# Reading a nanobody interface on a DUF2442 protein

A cysteine lies at the centre of this site, in the brief loop between a strand and a helix, with hydrophobic side chains on either flank. It belongs to the target, a DUF2442 domain-containing protein from Acidimicrobiia. The binder is a 112-residue nanobody.

Target sequence: MIRPVEVQARQPYRIWLRFDDGIEGEIDLTHLAGKGVFKAWSDPSFFADVSISDGDAVCWGDSIDICPDALYMRLTGLSLEEYMPRLSRTLTDA

Starting nanobody: EVQLVESGGGLVQAGGSLRLSCVASGIRSYFLDAAWYRQPPGNERDWVATIFRKKQPLADSVKGRFTVSRDNAKNTLYLQMNSLEPEDTATYYCWDDFGIIWGQGTLVTVSS

This is the structural model for those sequences.
Amino acid sequence: MIRPVEVQARQPYRIWLRFDDGIEGEIDLTHLAGKGVFKAWSDPSFFADVSISDGDAVCWGDSIDICPDALYMRLTGLSLEEYMPRLSRTLTDA
Amino acid sequence: EVQLVESGGGLVQAGGSLRLSCVASGIRSYFLDAAWYRQPPGNERDWVATIFRKKQPLADSVKGRFTVSRDNAKNTLYLQMNSLEPEDTATYYCWDDFGIIWGQGTLVTVSS
Repeated sequence: MIRPVEVQARQPYRIWLRFDDGIEGEIDLTHLAGKGVFKAWSDPSFFADVSISDGDAVCWGDSIDICPDALYMRLTGLSLEEYMPRLSRTLTDA
Repeated sequence: EVQLVESGGGLVQAGGSLRLSCVASGIRSYFLDAAWYRQPPGNERDWVATIFRKKQPLADSVKGRFTVSRDNAKNTLYLQMNSLEPEDTATYYCWDDFGIIWGQGTLVTVSS
């Protein structure tokens, strides 16, 4: 299971993220901007205040808590199909 | 491919309750982060609720009445709707933020 270890906001709607396996880079989150709960990102100060939660999610305020698996796939370019067998095999081996 | 199938809609009187289900199916379906939206007749699709790992933000109009939850073992997302009002009448859709796929939705009609 991968874990995010460091995050920084990069305007507009980008974050820099590093995972515990050493993978790092910028992730473009524009596809979420303006939608549902993500309308809050229209405030640049709110978007800038990104952190890693105790549950290893990338979070903003009290309302946004993005799954690190999704961010890892966007950063690496892995499709859900490519990523899911790895995750599913880990879950079934336990 | 991944498919999202909503169910549990129907006709209910104001003050009543319904629980909607959304089942993810396909090759390796499960929800990462997910949401419920609704489309009232003749209107645009509105956000209702999102479920993250530990946070479940709700639209102001449904706070205190609706709850979102997930059963990972069944790959199923739920929307519990209590104290239903006529303005809750809409077709309800689930959304996986990674999949970009909408189902056909499930119709909820709340009569006064």

All structures and binding effects here are model predictions, and experiments could disagree. Residues are numbered sequentially along each chain, without an antibody numbering scheme. Every swap is in the nanobody, and the partners it touches are the target's. Each variant is built on and compared with the current lead, initially the starting design.

## 1. Y30E/F52D/R53G

In CDR1, Tyr30 rests against the target's Met84 and Leu87. In CDR2, Phe52 touches Val37, Phe38 and Ile64 through Ile66, while Arg53 meets Pro68 and hydrogen-bonds to the Gly55 backbone. What happens with two acids and a glycine in their places?

The combination is predicted to be strongly deleterious, and no reliable pose emerges. Charges facing greasy surfaces are a likely cause, though the three effects cannot be separated.

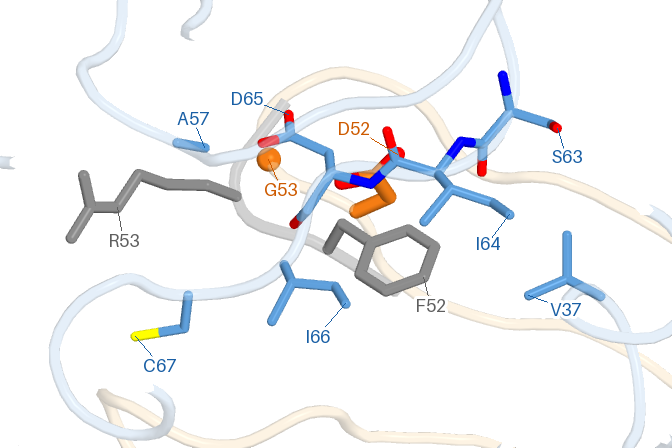
F52D and R53G laid onto the earlier pose near the target's Val37 and Ser63 to Cys67, with old side chains gray, new ones orange and target residues blue. Dashes in these pictures mark polar contacts in a single prediction; the text follows the consensus of the predictions, so the two can differ.

## 2. D33F

Asp33 in CDR1 touches the target's Cys67 and hydrogen-bonds to its backbone. Can phenylalanine take that place?

A strongly deleterious effect is predicted, with no dependable binding mode. The ring cannot accept the hydrogen bond and may also be too bulky.

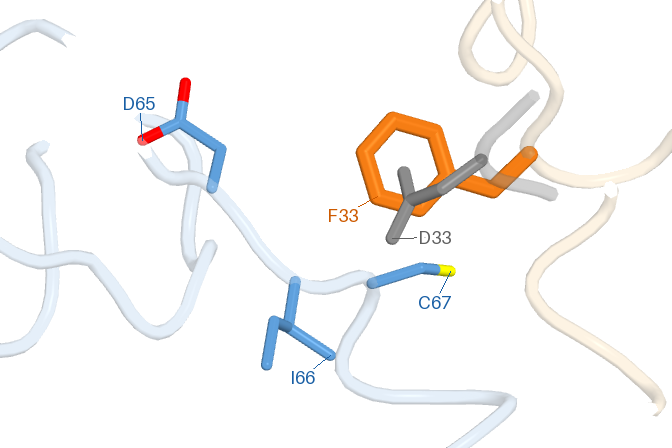
D33F beside the target's Asp65, Ile66 and Cys67.

## 3. K55L

Lys55 in CDR2 lies along the target's Asp62, Ser63 and Asp65, hydrogen-bonding to the backbones of Gly61 and Ile64. How does leucine compare?

The swap is predicted to be neutral, so the lead stays. Leu55 gives up both bonds but lies against Ser63, Ile64 and Asp65, while the binder's Pro57 leaves Ser63. Aliphatic packing may offset the lost polar contacts.

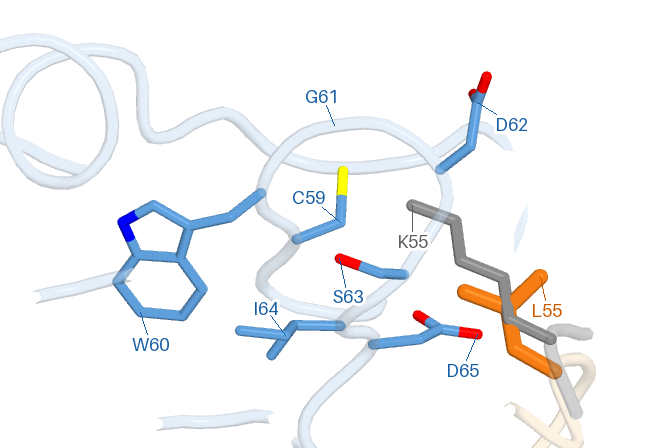
K55L along the target's Gly61 to Asp65.

## 4. D33N/P57L/F98W

Asp33 bonds to the target's Cys67, Pro57 in CDR2 touches Val37 and Ser63, and Phe98 in CDR3 covers Ala70 and Met73. What follows from an amide at the first and larger side chains at the others?

Together they are predicted to be strongly deleterious, and the complex cannot be placed with confidence. Lost charge or crowding could each contribute.

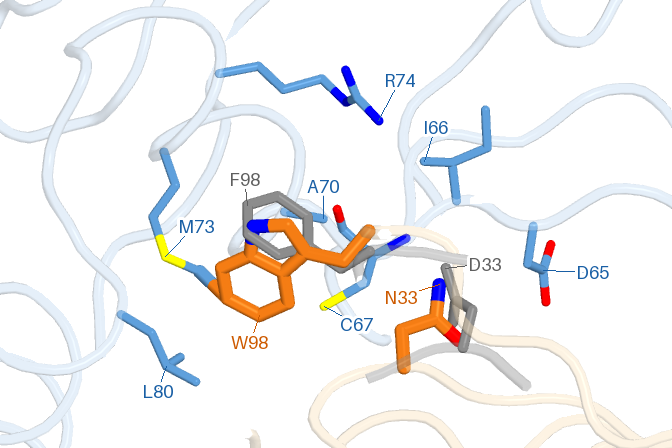
F98W and D33N near the target's Cys67, Ala70 and Met73.

## 5. R53H

Arg53 touches the target's Pro68 and bonds to the Gly55 backbone. What does a shorter, ring-shaped side chain do here?

Histidine is predicted to be beneficial, and this variant becomes the current lead. His53 keeps both contacts, adds packing on Ala57 and Asp65, and pairs backbone to backbone with Asp65. Elsewhere, the binder's Asp33 reaches Ile66 and Lys55 trades its Ile64 bond for one to Asp65, while Tyr30 leaves Met84. The compact ring probably lets CDR2 settle closer to the target strand.

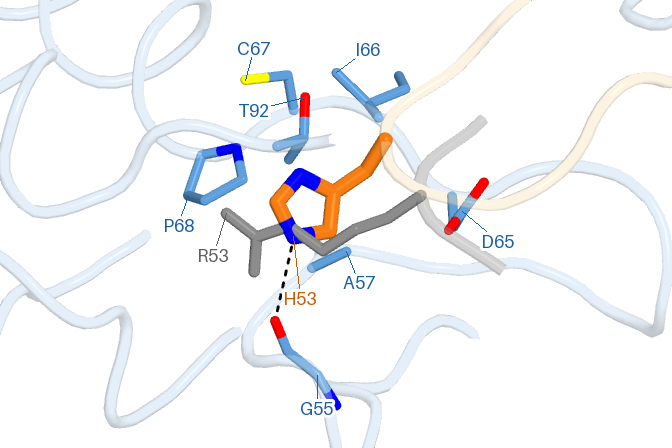
R53H among the target's Gly55, Ala57, Asp65 and Pro68.

## 6. L32F

The binder's Leu32, in CDR1, contacts the target's Cys67 and Ala70. How does phenylalanine fare there?

The prediction is a beneficial change, and it is carried forward. Phe32 retains both partners and extends to Asp69, Met73, Leu80 and Leu87. It appears to fill a largely hydrophobic space that leucine only partly occupies.

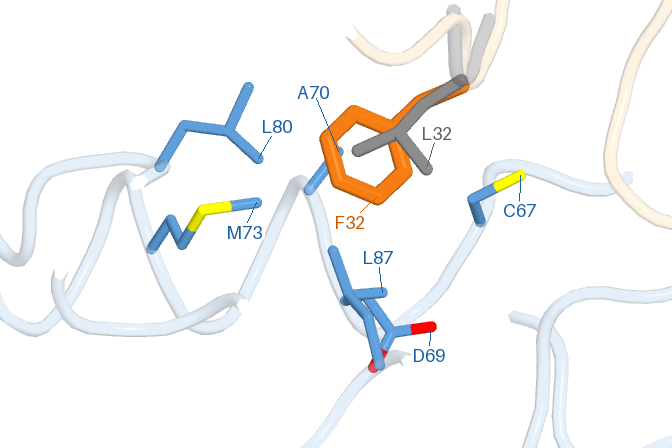
L32F against the target's Cys67, Ala70, Met73, Leu80 and Leu87.

## 7. F52L

Phe52 now spans the target's Val37, Phe38 and Ser63 through Ile66. What if it becomes leucine?

This is predicted to be neutral, and Phe52 stays. Leu52 touches only Ile64 and Asp65, but the binder's Thr50 picks up Val37 and His53 gains a backbone bond to Asp65. Although Lys55 and Pro57 each shed a contact, a smaller hydrophobic residue seems adequate when neighbours compensate.

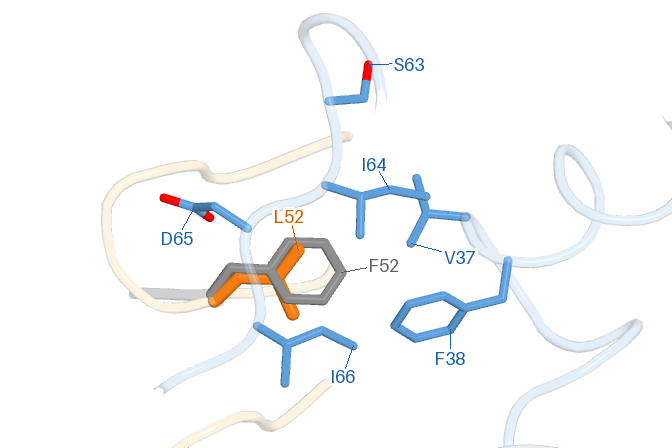
F52L between the target's Val37, Phe38 and Ser63 to Ile66.

## 8. F52Y

The same Phe52 ring sits between the target's Val37, Phe38 and the strand. What does adding a hydroxyl do?

Tyrosine is predicted to be strongly deleterious, leaving no trustworthy pose. Since leucine is tolerated, the likely problem is extra length or a buried polar group without a partner.

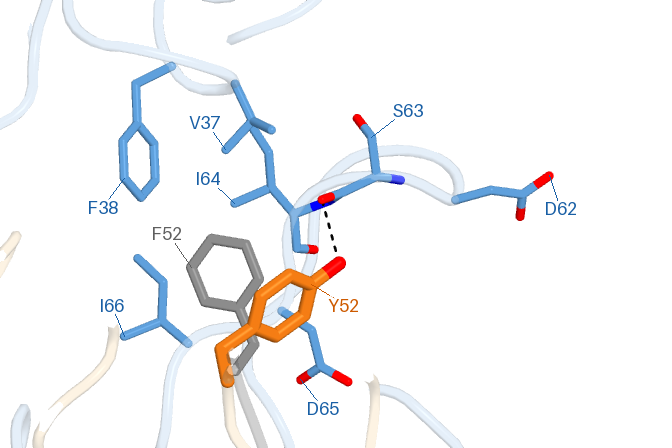
F52Y near the target's Val37, Phe38, Ile64 and Ile66.

## 9. Q56L

Gln56 in CDR2 has no consistent contact with the target. What difference does leucine make?

A neutral effect is predicted, and the swap is not kept. Leu56 touches the target's terminal Ala94, while the binder's Lys55 loses a bond to the Asp62 backbone. A contact at the chain's end may be worth little.

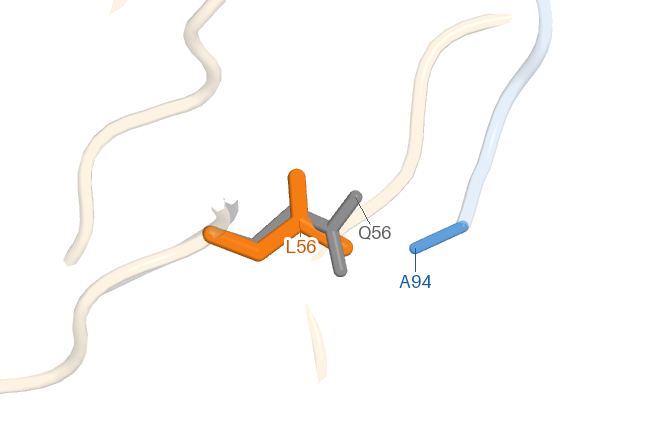
Q56L beside the target's Ala94.

## 10. I27S/S29D/Y30F

In CDR1, Ile27 makes no lasting contact, Ser29 grazes the target's Leu80, and Tyr30 now lies on Leu80, Leu87 and Leu91. How do serine, aspartate and phenylalanine perform together?

The trio is predicted to be beneficial and enters the current lead. Ser27 and Asp29 make no stable target contacts, and Phe30 keeps the same leucines. The binder's Lys54 gains Gly55, while Arg28 leaves Glu81 and Phe32 leaves Leu80. These contacts do not clearly explain the gain. Phenylalanine may suit the leucines and polar residues the solvent, but no swap is tested alone.

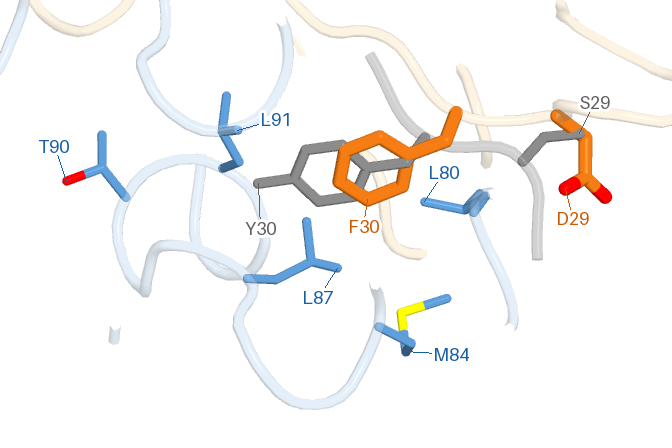
Y30F and S29D near the target's Leu80, Leu87 and Leu91.

## 11. H53R

His53 bonds to the target's Gly55 and Asp65 and touches Ala57, Cys67 and Pro68. How does arginine behave now that CDR1 has changed?

The reversal is predicted to be strongly deleterious. Arg53 forms a salt bridge with Asp69 but abandons the histidine's contacts, and the binder's Asp33 and Phe52 both lose Ile66. The ion pair seems a poor exchange for a close fit along the strand.

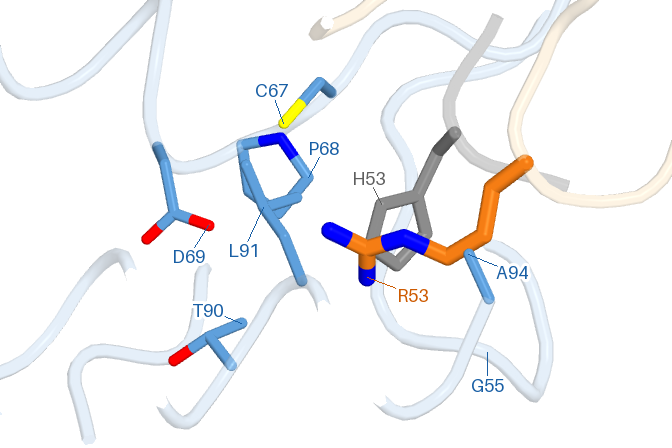
H53R near the target's Gly55, Pro68 and Asp69.

## 12. D33S

Asp33 touches the target's Ile66 and Cys67 and still bonds to the Cys67 backbone. Can a smaller polar residue do that job?

Serine is predicted to be strongly deleterious. It makes no lasting contact, and the binder's Phe98 shifts from Met73 toward Ile66 and Leu71. With phenylalanine also unfavorable, the position probably needs aspartate's particular reach and hydrogen bond.

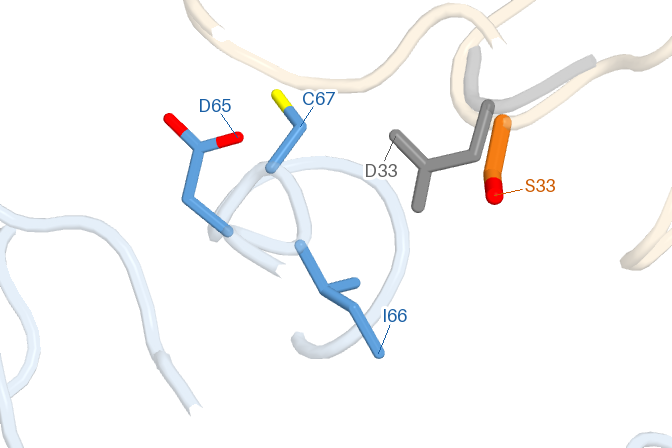
D33S beside the target's Ile66 and Cys67.

## 13. R28S/D33S/F98V

Arg28 in CDR1 rests on the target's Leu80, and Asp33 holds Cys67. Phe98 covers Ala70 and Met73 and has a backbone hydrogen bond to Arg74. What if all three shrink?

The predicted result is strongly deleterious, with no credible pose. D33S alone could account for that, so little is learned about the other swaps.

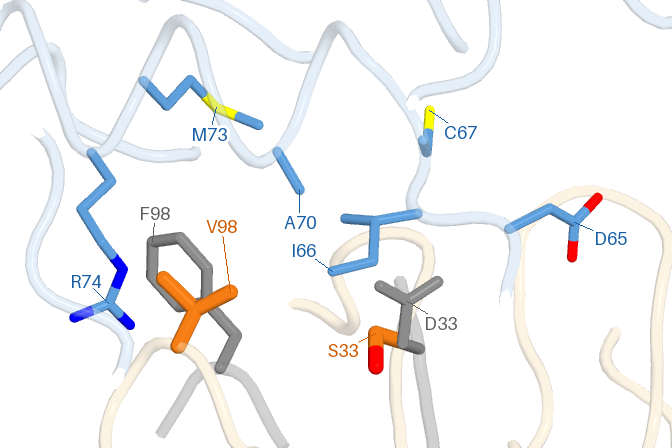
F98V and D33S near the target's Cys67, Ala70, Met73 and Arg74.

## 14. F32H/K55R/F98L

Phe32 touches the target's Cys67, Asp69, Ala70, Met73 and Leu91. Lys55 runs along Gly61 to Ser63 and Asp65, and Phe98 meets Ala70, Met73 and Arg74. How do histidine, arginine and leucine compare?

This set is predicted to be strongly deleterious. Arg55 keeps lysine's contacts and adds Ile64, but His32 loses Met73 and Leu91, and Leu98 retains only Ala70. Uncovering Met73 from both sides is a plausible cause, though no swap is isolated.

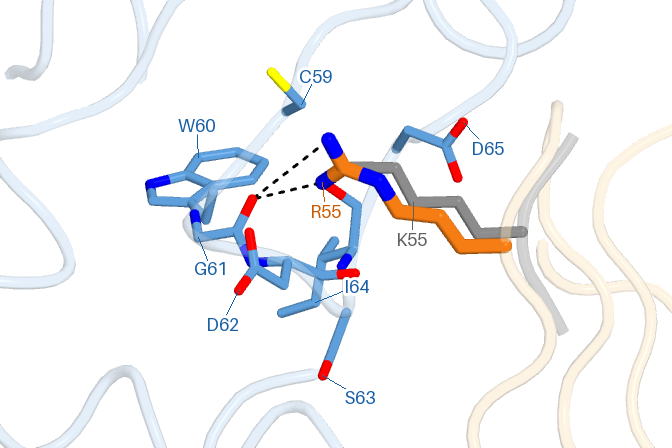
K55R along the target's Gly61 to Asp65.

## 15. P57Y

Pro57 now touches only the target's Ser63. What does a tyrosine bring?

Its effect is predicted to be strongly deleterious. Tyr57 adds Val37 and Asp62, including a bond to the Asp62 backbone. However, the binder's Phe52 loses Ser63, His53 its packing on Asp65, and Lys54 its contact with Gly55. Added bulk, or the loss of proline's rigidity, may unseat CDR2.

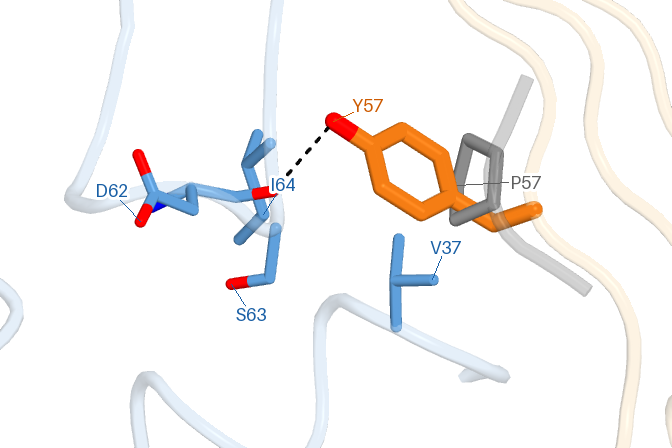
P57Y near the target's Val37, Asp62 and Ser63.

## 16. H53D

His53 nestles among the target's Gly55, Ala57, Asp65, Cys67 and Pro68. How does aspartate fit there?

The swap is predicted to be strongly deleterious, and no convincing complex forms. It removes the ring and probably places a negative charge near the target's Asp65 and Asp69.

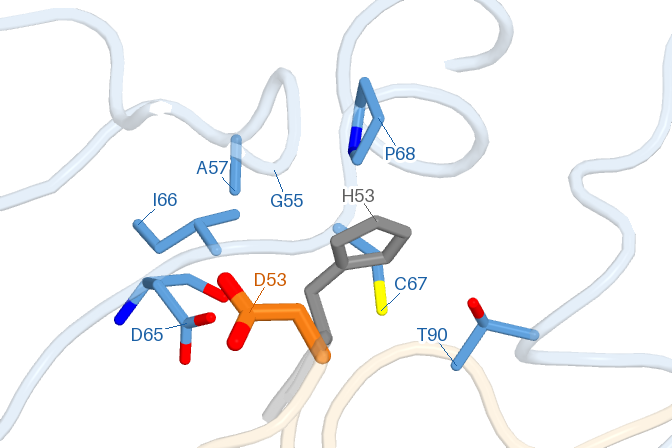
H53D laid onto the earlier pose near the target's Gly55, Asp65 and Pro68.

## 17. F52S/K54G/D97L

Phe52 covers the patch around the target's Val37 and Ile64. Lys54 touches Gly55 and bonds through its backbone to Asp65, while Asp97 in CDR3 meets the target's Leu32. What comes of serine, glycine and leucine here?

A strongly deleterious outcome is predicted, without a reliable pose. Lost hydrophobic packing and a looser CDR2 are both possible causes, and the individual effects remain unknown.

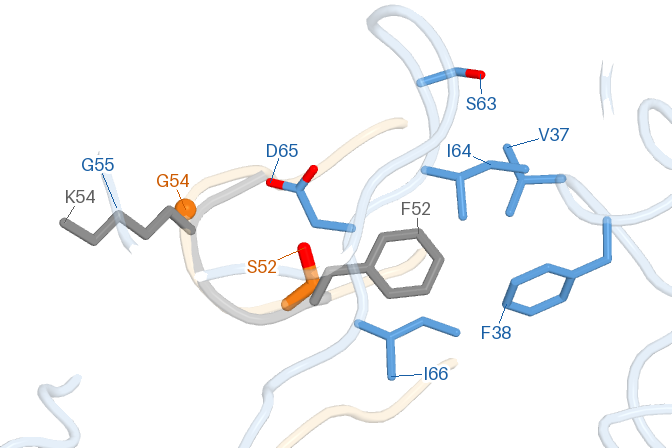
F52S and K54G near the target's Val37, Phe38, Gly55 and Asp65.

## 18. K55H

Lys55 bonds to the backbones of the target's Gly61 and Asp62, and lies along Asp62, Ser63 and Asp65. What does histidine do at this position?

It is predicted to be strongly deleterious. His55 gains a hydrogen bond to Asp65 but loses packing there, along with the Gly61 bond. The binder's His53 gains other bonds but loses its backbone pairing and packing with Asp65, and Phe52 leaves Ile66. Leucine's neutrality in an earlier lead suggests that the rigid ring matters more than the lost charge.

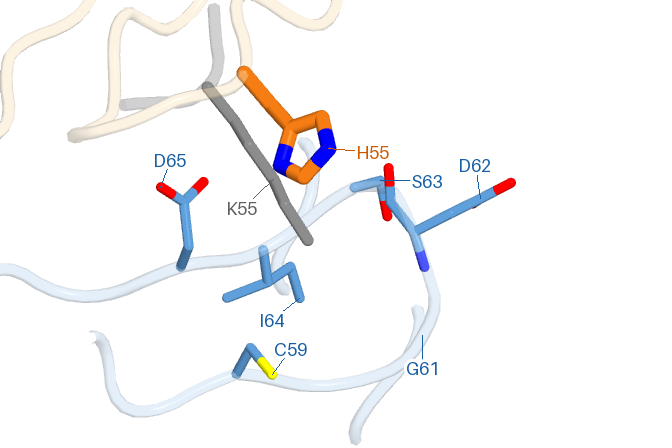
K55H along the target's Gly61 to Asp65.

## What this target wants

The best design is variant 10, carrying I27S/S29D/Y30F/L32F/R53H. It is predicted to bind far better than the start, with a confidently modelled interface.

Final nanobody: EVQLVESGGGLVQAGGSLRLSCVASGSRDFFFDAAWYRQPPGNERDWVATIFHKKQPLADSVKGRFTVSRDNAKNTLYLQMNSLEPEDTATYYCWDDFGIIWGQGTLVTVSS

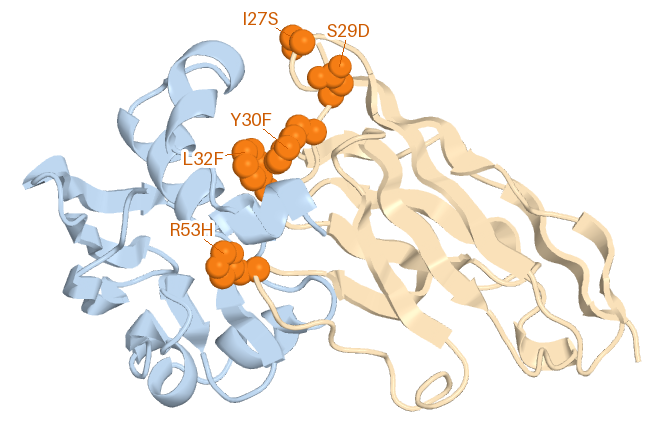
The final complex, with the target pale blue, the binder pale orange and side chains that differ from the start as orange spheres.

The predictions favor a binder that grips the target's Ser63 to Cys67 stretch and covers the hydrophobic surfaces on both sides. Binder position 33 wants aspartate for the Cys67 backbone, and position 53 a compact histidine beside Asp65 and Pro68. Position 52 needs a nonpolar side chain, phenylalanine or leucine, near Ile64. Phenylalanine suits position 32 over Ala70 and Met73. The rings at 30, on the target's leucines, and at 98, on Met73, look worth keeping, although neither is tested alone. Position 55 seems to prefer a flexible or aliphatic chain.

The predictions disfavor serine or phenylalanine at 33, tyrosine at 52 or 57, arginine or aspartate at 53, and histidine at 55. A new salt bridge or hydrogen bond is not expected to pay if it disturbs the fit of CDR2 along the strand.